# Meeting a DUF3077 Domain with a Helical Minibinder

## The target and its site

Our target today is a DUF3077 domain-containing protein, and the chain we work with may be just one domain of it. Here is its sequence.

Target: MNALLRARPIDPENSFFKVNPGLSKREALDEASVILAGLSDILISLVEGSPMDGNGYHALAYLSDAAKALVDAAIPLPAEEAEIAAALNAKERRQ

The site is mostly helical. Leucines dominate one stretch, from L29 through L36, L39 and L43 to L46, with S40 and I44 among them. A second stretch carries Y57, H58, L60, A61, S64, D65, K68 and V71. Loops add P12 and the run from I75 to P78. So the surface is largely greasy, with polar and charged groups set into it.

The binder is a 91-residue minibinder. Helices 1 and 2 provide most of its contacts, and helix 4 reaches I75.

Starting binder: SKLESLKAMVKVVAEGPMSKDEKVDIITNLASVFFYLTFSGDEDKKEELIEEIAEEAGDDDEEFKEELKEELEVAIDEAVEARKNSDDDDD

Folding the sequences together gives this model.
């Protein structure tokens, strides 16, 4: 089992999707990068193409939420950061 | 450049048919992910980026711009701290 991510909902109010908790940190960040690049291509194309309707913008909102959720799932919580720092300090003192 | 791409995305979202709250959420998500993935340790550019995004998104709506700047500050600060901790682990 690779490093476990939190099962983070993409939409905090009514989640139909969650970040897959089996992803590694690298996998989650790589996917967020892909989503961001895809959003860039889509949004820039709208400048020169046909206007998108409200359903299209809803889909783009979903993609932006998904990218953010992937990044957040890869970031340690503040309490976890404090525990990691304390463990590293204790390890260094034993050396 | 990747920054110009981010600003283009922000402009399209800001001109879209969404509510102001939805626009703030989307723009903040885009900026946070962008900054985390491209951050090089140069915190001086944080304030410049926030100002450029807010100007791109909300020329005529000062209340919107202020709300967006506040959310951007929080989101980007979190991304900066997370990136610094991740880089330290690699050492």
């Amino acid at each position: 089992m690779n490093a476990l991510l939190r099962a983070r909902p993409i939409d905090p109010e009514n989640s139909f999707f969650k970040v897959n908790p089996g992803l590694s940190k690298r996998e989650a960040l790589d996917e967020a990068s892909v989503i961001l690049a895809g959003l860039s291509d889509i949004l820039i194309s709208l400048v020169e193409g046909s206007p998108m309707d409200g359903n299209g913008y809803h889909a783009l909102a979903y993609l932006s939420d998904a990218a953010k959720a992937l990044v957040d799932a890869a970031i340690p919580l503040p309490a976890e950061e404090a525990e990691i720092a304390a463990a590293l300090n204790a390890k260094e003192r034993r050396q | 450049s990747k920054l110009e791409s981010l600003k283009a995305m922000v402009k399209v979202v800001a001109e879209g048919p969404m509510s102001k709250d939805e626009k703030v959420d989307i723009i903040t998500n885009l900026a946070s992910v962008f900054f985390y993935l491209t951050f090089s340790g140069d915190e001086d550019k944080k304030e410049e980026l926030i100002e450029e995004i807010a100007e791109e998104a909300g020329d005529d709506d000062e209340e919107f711009k202020e709300e967006l700047k506040e959310e951007l500050e929080v989101a980007i600060d979190e991304a900066v701290e997370a990136r610094k901790n991740s880089d330290d682990d690699d050492d």

Everything here, structures and outcomes alike, is computed, and experiments might tell a different story. Each round makes one or more swaps in the working design, which changes only when a variant is predicted to beat it.

## The leucine patch, seen from two helices

Round 1 makes two swaps: M9R in helix 1 and A82V in helix 4. Per the model, the pair appears to compromise binding, so the working design stays. The binder's M9 lies against the target's L36, L39, S40 and L43, while A82 touches I75. The variant has no reliable predicted pose, so its new contacts can't be read. Arginine's size and charge may sit poorly among those leucines, but A82V came along too.

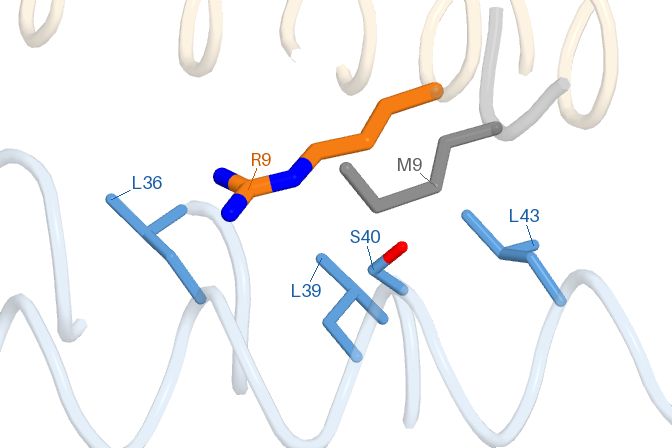
M9R in close-up, with the old side chain in gray, the new one in orange and the target's L36, L39, S40 and L43 in blue. Dashes in these pictures mark polar contacts in a single prediction; the text counts only contacts that most of the models share.

Round 2 moves to helix 2 with V33F, again alongside A82V. What happens to predicted binding with this pair is that it goes down, and neither swap is kept. The binder's V33 nestles against the target's L36, A67, V71 and the side of K68. Phenylalanine is greasy too, but much larger, so crowding is a plausible reason. The model gives no dependable placement to confirm that, and A82V shares the suspicion.

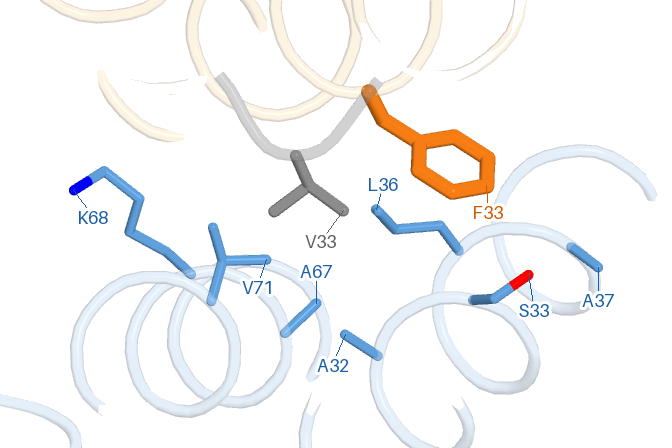
V33F in close-up, with the target's A32, S33, L36, A37, A67, K68 and V71.

## S40, Y57 and the I75 loop

Round 3 pairs S5E, near the start of helix 1, with M18L, in the loop between helices 1 and 2. The double variant shows far better predicted binding, and both swaps enter the working design. The contacts don't explain the size of that gain. Residue 5 grazes the target's S40 and I44 before and after, and residue 18 rests on Y57 either way. Nor can we say which swap matters more.

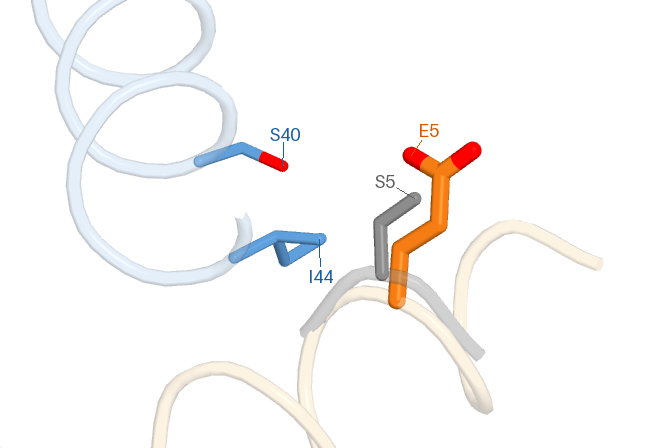
S5E in close-up, with the target's S40 and I44.

Round 4 tries L18M, which restores the original loop residue, together with A82V. In terms of binding the target, the pair presumably leaves the binder on par with the working design, which stays unchanged. M18 still covers the target's Y57, and V82 keeps I75 while adding L77. Methionine and leucine are both greasy, which may be why Y57 accepts either. This also hints that S5E did much of the work in round 3, though A82V could be masking a small loss.

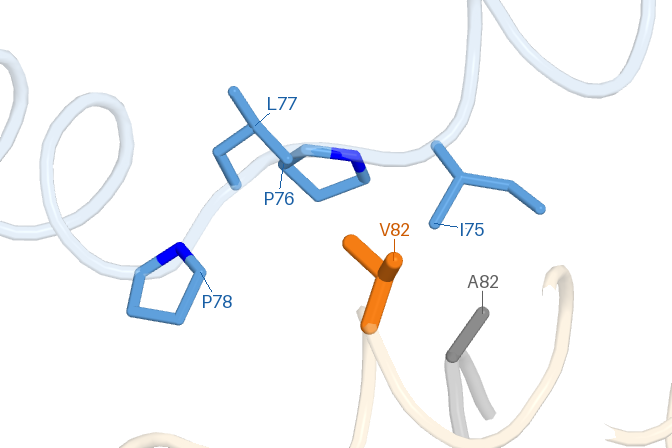
A82V in close-up, with the target's I75, P76, L77 and P78.

Round 5 combines M9Q in helix 1, L18K in the loop and S86T in helix 4. With these three, the binder is predicted to bind the target far less tightly, and all are dropped. M9 had been touching L39, S40 and L43, L18 had been on Y57, and S86 had only brushed the target's K25. The variant's pose is too uncertain to interpret. Two greasy contacts give way to polar side chains here, a likely cost, but the round can't divide the blame.

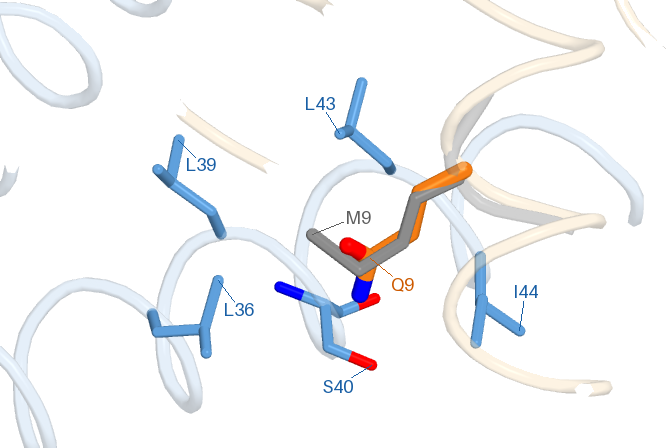
M9Q, laid onto the earlier design's pose, with the target's L36, L39, S40, L43 and I44.

## Back along helices 1 and 2

Round 6 brings V12N in helix 1 and A82I in helix 4. Per the predictions, the pair appears to compromise binding badly, and the working design holds. The binder's V12 sits on the target's L43 and L46, and A82 on I75. Asparagine puts a polar group where valine met two leucines, which may well hurt. Isoleucine at 82 is also bulkier than alanine, and without a trustworthy pose the two effects stay tangled.

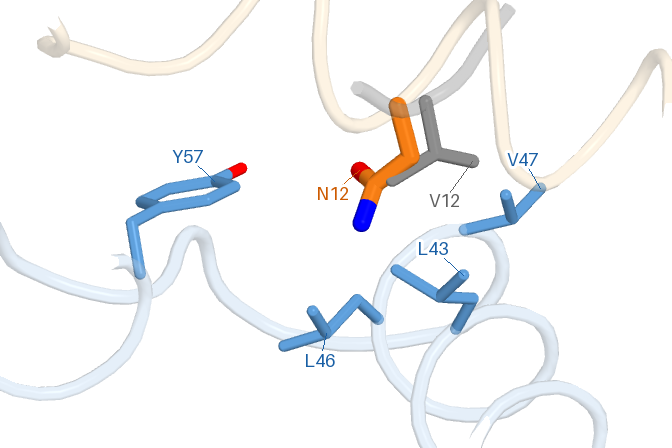
V12N in close-up, with the target's L43, L46, V47 and Y57.

Round 7 swaps L18Q in the loop and V33P in helix 2. What happens to modelled binding is that it goes down sharply, and neither swap is adopted. L18 gives up a greasy side chain that covered Y57, and V33 one that covered L36, A67, K68 and V71. Proline tends to disrupt a helix when placed inside one, so V33P is a natural suspect. Still, L18Q changes at the same time, and the complex is not confidently placed.

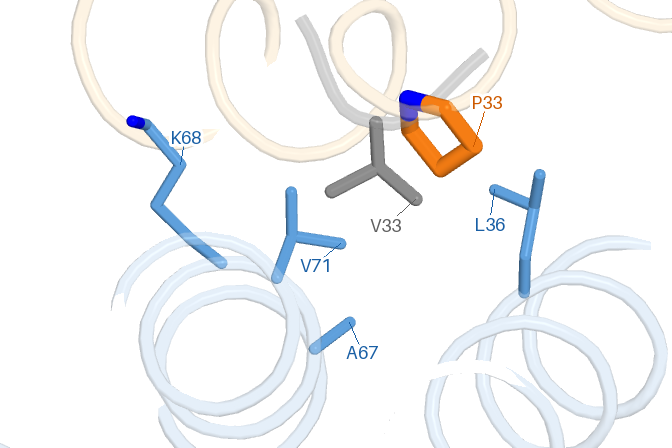
V33P, laid onto the earlier design's pose, with the target's L36, A67, K68 and V71.

Round 8 tests S32N in helix 2 and D87Y near the end of helix 4. The variant shows essentially unchanged predicted binding, so the working design stands. The binder's N32 keeps the contact that S32 had with the target's K68. Residue 87 has no steady contact with the target as aspartate or as tyrosine. Swapping one small polar residue for another beside K68 probably alters little.

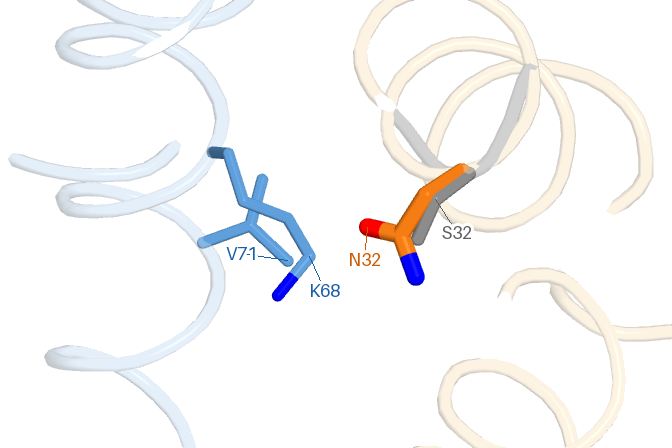
S32N in close-up, with the target's K68 and V71.

## Around A61, H58 and Y57

Round 9 is a single swap, I26F, in helix 2. In terms of binding the target, it presumably makes the binder superior to the working design, and it is carried forward. I26 met only the target's A61; F26 reaches L60, A61 and S64. Nearby, the binder's L18 now touches H58, and E22 forms a hydrogen bond with it. The larger aromatic ring probably covers more of this greasy surface, and since nothing else changed, the predicted gain belongs to this swap.

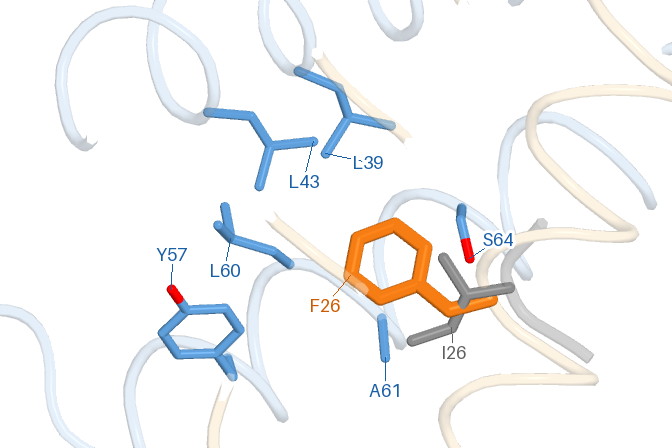
I26F in close-up, with the target's L39, L43, Y57, L60, A61 and S64.

Round 10 is also a single swap, V12G in helix 1. With it, the binder appears to bind the target just as tightly, by prediction, and V12 stays in the working design. Valine's contacts with L43, L46 and Y57 disappear, but G12's backbone makes a hydrogen bond to Y57. The binder's K11 picks up V47, while M9 gains L36 and loses L39. These exchanges may roughly cancel. Glycine removes the greasy side chain without adding a polar one.

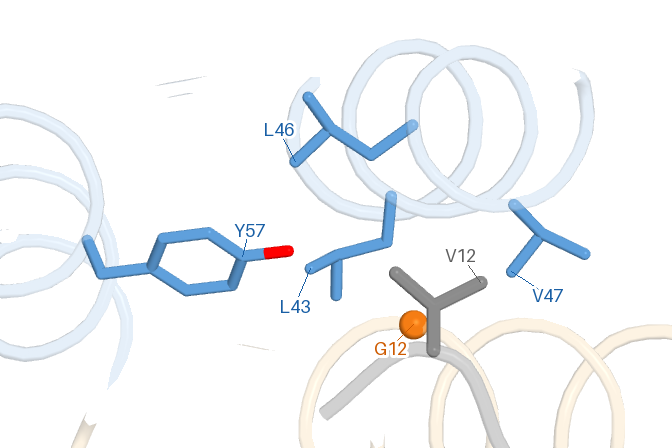
V12G in close-up, with the target's L43, L46, V47 and Y57.

Round 11 makes three swaps: M9K in helix 1, plus E22K and F34M in helix 2. Per the model, the trio appears to be neutral, and none is adopted. K9 hydrogen-bonds to the target's S40 and lies along L43 and I44, though contact with L39 is gone. K22 loses H58, M34 settles on L36, and E5 lets go of S40. Lysine's long chain can offer both greasy and polar contact, perhaps enough to get by here, but the companions may be compensating.

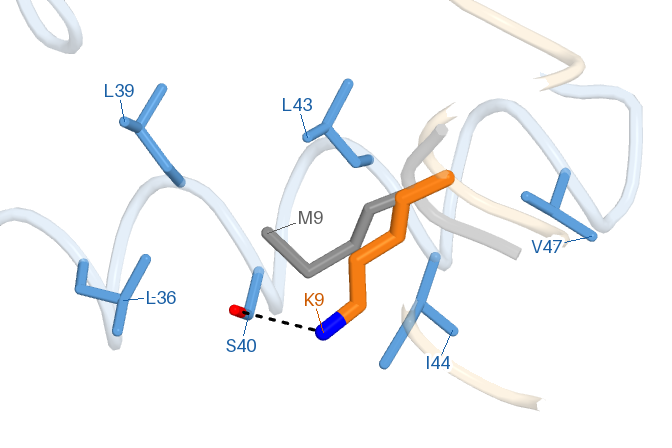
M9K in close-up, with the target's L36, L39, S40, L43, I44 and V47.

Round 12 returns to V12G and adds K7L, also in helix 1. What happens to predicted binding is that it stays put, and so does the working design. Residue 7 has no steady target contact as lysine or leucine. G12 again makes its backbone hydrogen bond to Y57, while M9 and the binder's F34 touch L36 and K11 touches V47. A greasy side chain that meets nothing on the target has little obvious way to help.

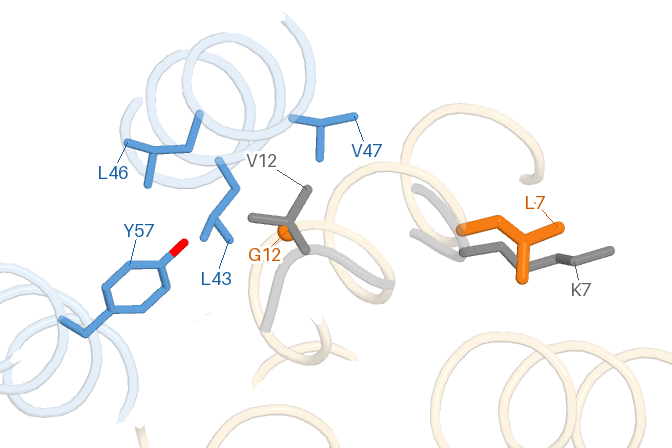
V12G and K7L in close-up, with the target's L43, L46, V47 and Y57.

Round 13 combines M9L in helix 1 with F26N in helix 2. The double variant shows far poorer predicted binding and is set aside. F26N trades an aromatic side chain on L60, A61 and S64 for a small polar one, which probably costs greasy contact. M9L keeps a greasy side chain but changes its shape beside L39, S40 and L43. The pose is unreliable, so M9L's share remains unknown.

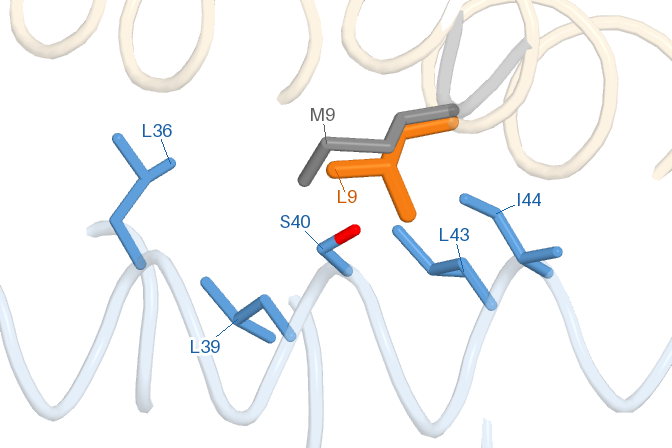
M9L, laid onto the earlier design's pose, with the target's L36, L39, S40, L43 and I44.

## The D65 edge and the outer faces

Round 14 makes three swaps: D25R in helix 2, with A79L and N85K in helix 4. In terms of binding the target, they presumably make the binder superior to the working design, and all three are carried forward. None of the original residues had a steady target contact. Now R25 forms a salt bridge with the target's D65 and touches P12, K85 rests on P76, and L79 just grazes V71 and I75. Opposite charges at 25 and D65 offer a sensible reason, but the gain belongs to the trio.

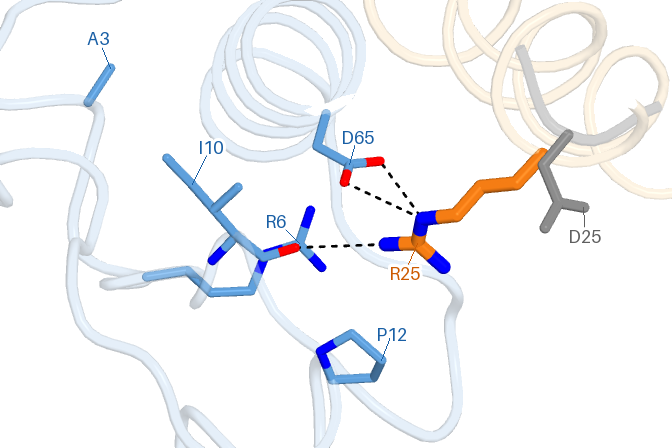
D25R in close-up, with the target's A3, R6, I10, P12 and D65.

Round 15 changes three contact residues: M9L in helix 1, with R25E and F26I in helix 2. With them, the binder is predicted to bind the target far less tightly, and the working design stays. R25E replaces the positive partner of D65 with a negative charge, so that salt bridge cannot form. F26I gives back the aromatic ring that met L43, L60, A61 and S64. Either loss could contribute, as could M9L, and the pose is too doubtful to separate them.

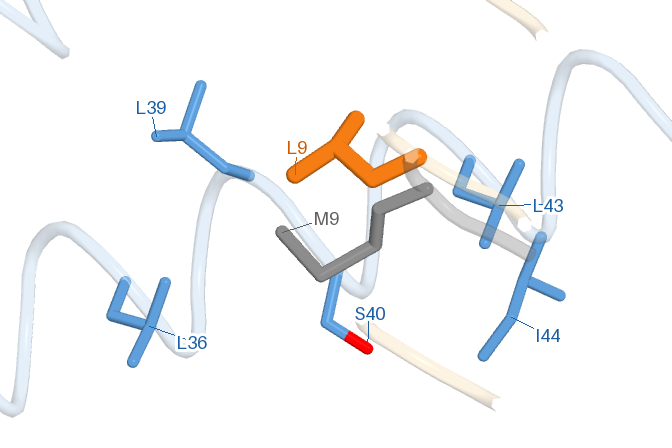
M9L in close-up, with the target's L36, L39, S40, L43 and I44.

Round 16 is R83K alone, in helix 4. Per the predictions, it appears to be neutral, and R83 remains. Neither side chain has a steady contact with the target, and both are positively charged, so little change is unsurprising.

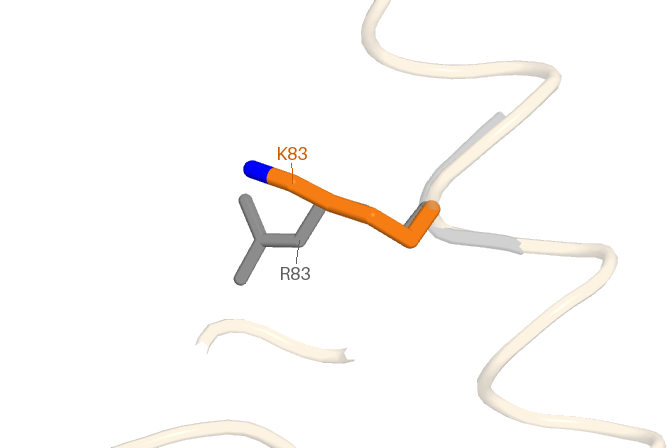
R83K in close-up, with no target residue near enough to be drawn.

Round 17 is F26R alone, in helix 2. What happens to computed binding is that it goes down steeply, and F26 stays. The aromatic side chain had covered L43, L60, A61 and S64; arginine brings a charge to that mostly greasy spot, which is probably the trouble. The new pose is not dependable enough to show where R26 goes, but with one swap, the predicted loss is clearly tied to this position.

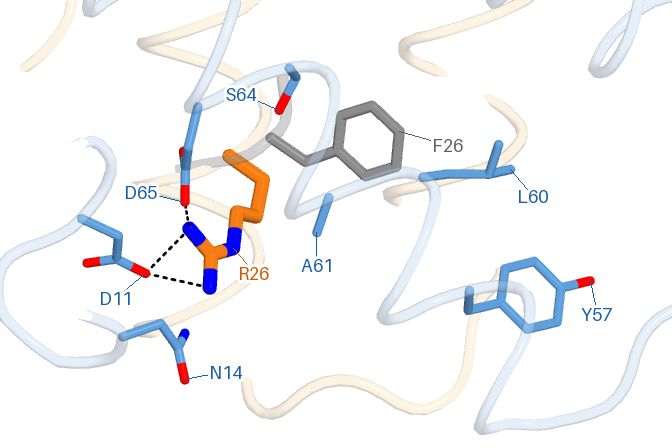
F26R in close-up, with the target's D11, N14, Y57, L60, A61, S64 and D65.

Round 18 pairs E47K in helix 3 with I76L in helix 4. The variant shows unchanged predicted binding, near enough, and the working design is kept. Neither position has a steady target contact before or after. Even reversing the charge at 47 makes no visible difference, plausibly because it is away from the interface.

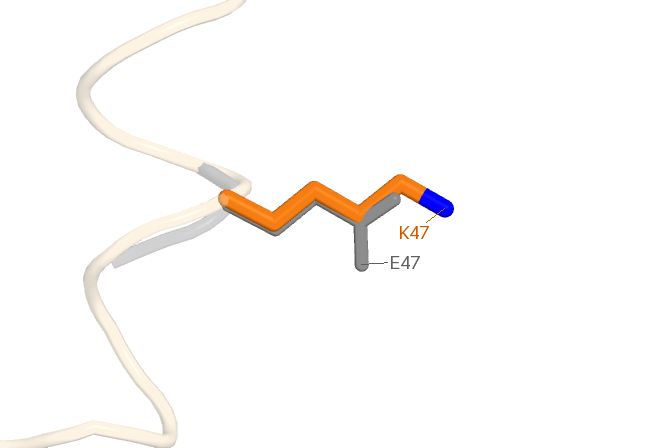
E47K in close-up, with no target residue near enough to be drawn.

## The finished complex

The best design is therefore the one from round 14, carrying S5E, M18L, D25R, I26F, A79L and N85K. It is predicted to be far better than the start, with a confidently modelled interface.

Final binder: SKLEELKAMVKVVAEGPLSKDEKVRFITNLASVFFYLTFSGDEDKKEELIEEIAEEAGDDDEEFKEELKEELEVAIDELVEARKKSDDDDD

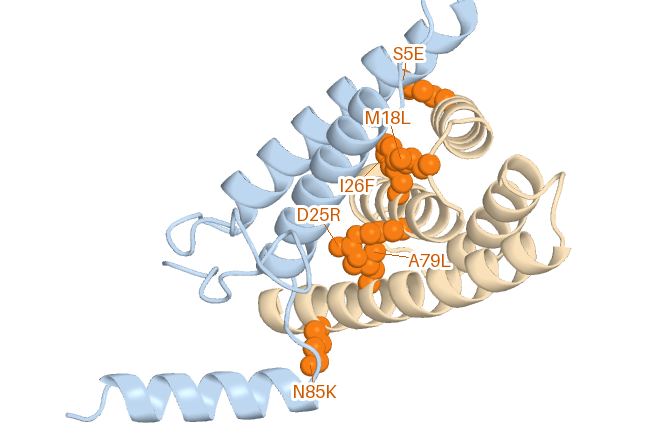
The whole final complex, with the target in pale blue, the binder in pale orange and the side chains that differ from the start as orange spheres.

## What this target wants from a binder

The predictions favor a greasy core with polar contacts around it. Position 26 gives the clearest lesson: phenylalanine beats isoleucine, and arginine fails badly on its own. At 33, valine suits L36, A67 and V71, while phenylalanine and proline appear only in losing pairs.

At 9, methionine is the safest choice beside L39 and L43. Arginine, glutamine and leucine all sit in losing combinations, whereas lysine gets by in one mixed variant. At 12, valine and glycine look equivalent; asparagine is suspect. At 18, leucine or methionine suits Y57, and lysine and glutamine are doubtful.

Around that core, charge should match the target. Arginine at 25 faces D65, glutamate at 5 hydrogen-bonds to S40, and glutamate at 22 does the same with H58, though E22K is tolerated in company. Position 32 accepts serine or asparagine by K68. On helix 4, alanine or valine at 82 suits I75, and lysine at 85 meets P76. One blemish remains: the binder's E78 sits close to the target's D72, like charge near like.

What to avoid, then, is a polar or charged side chain at 26, proline within helix 2, and effort spent on positions such as 7, 47, 76, 83 and 87, which never steadily touch the target.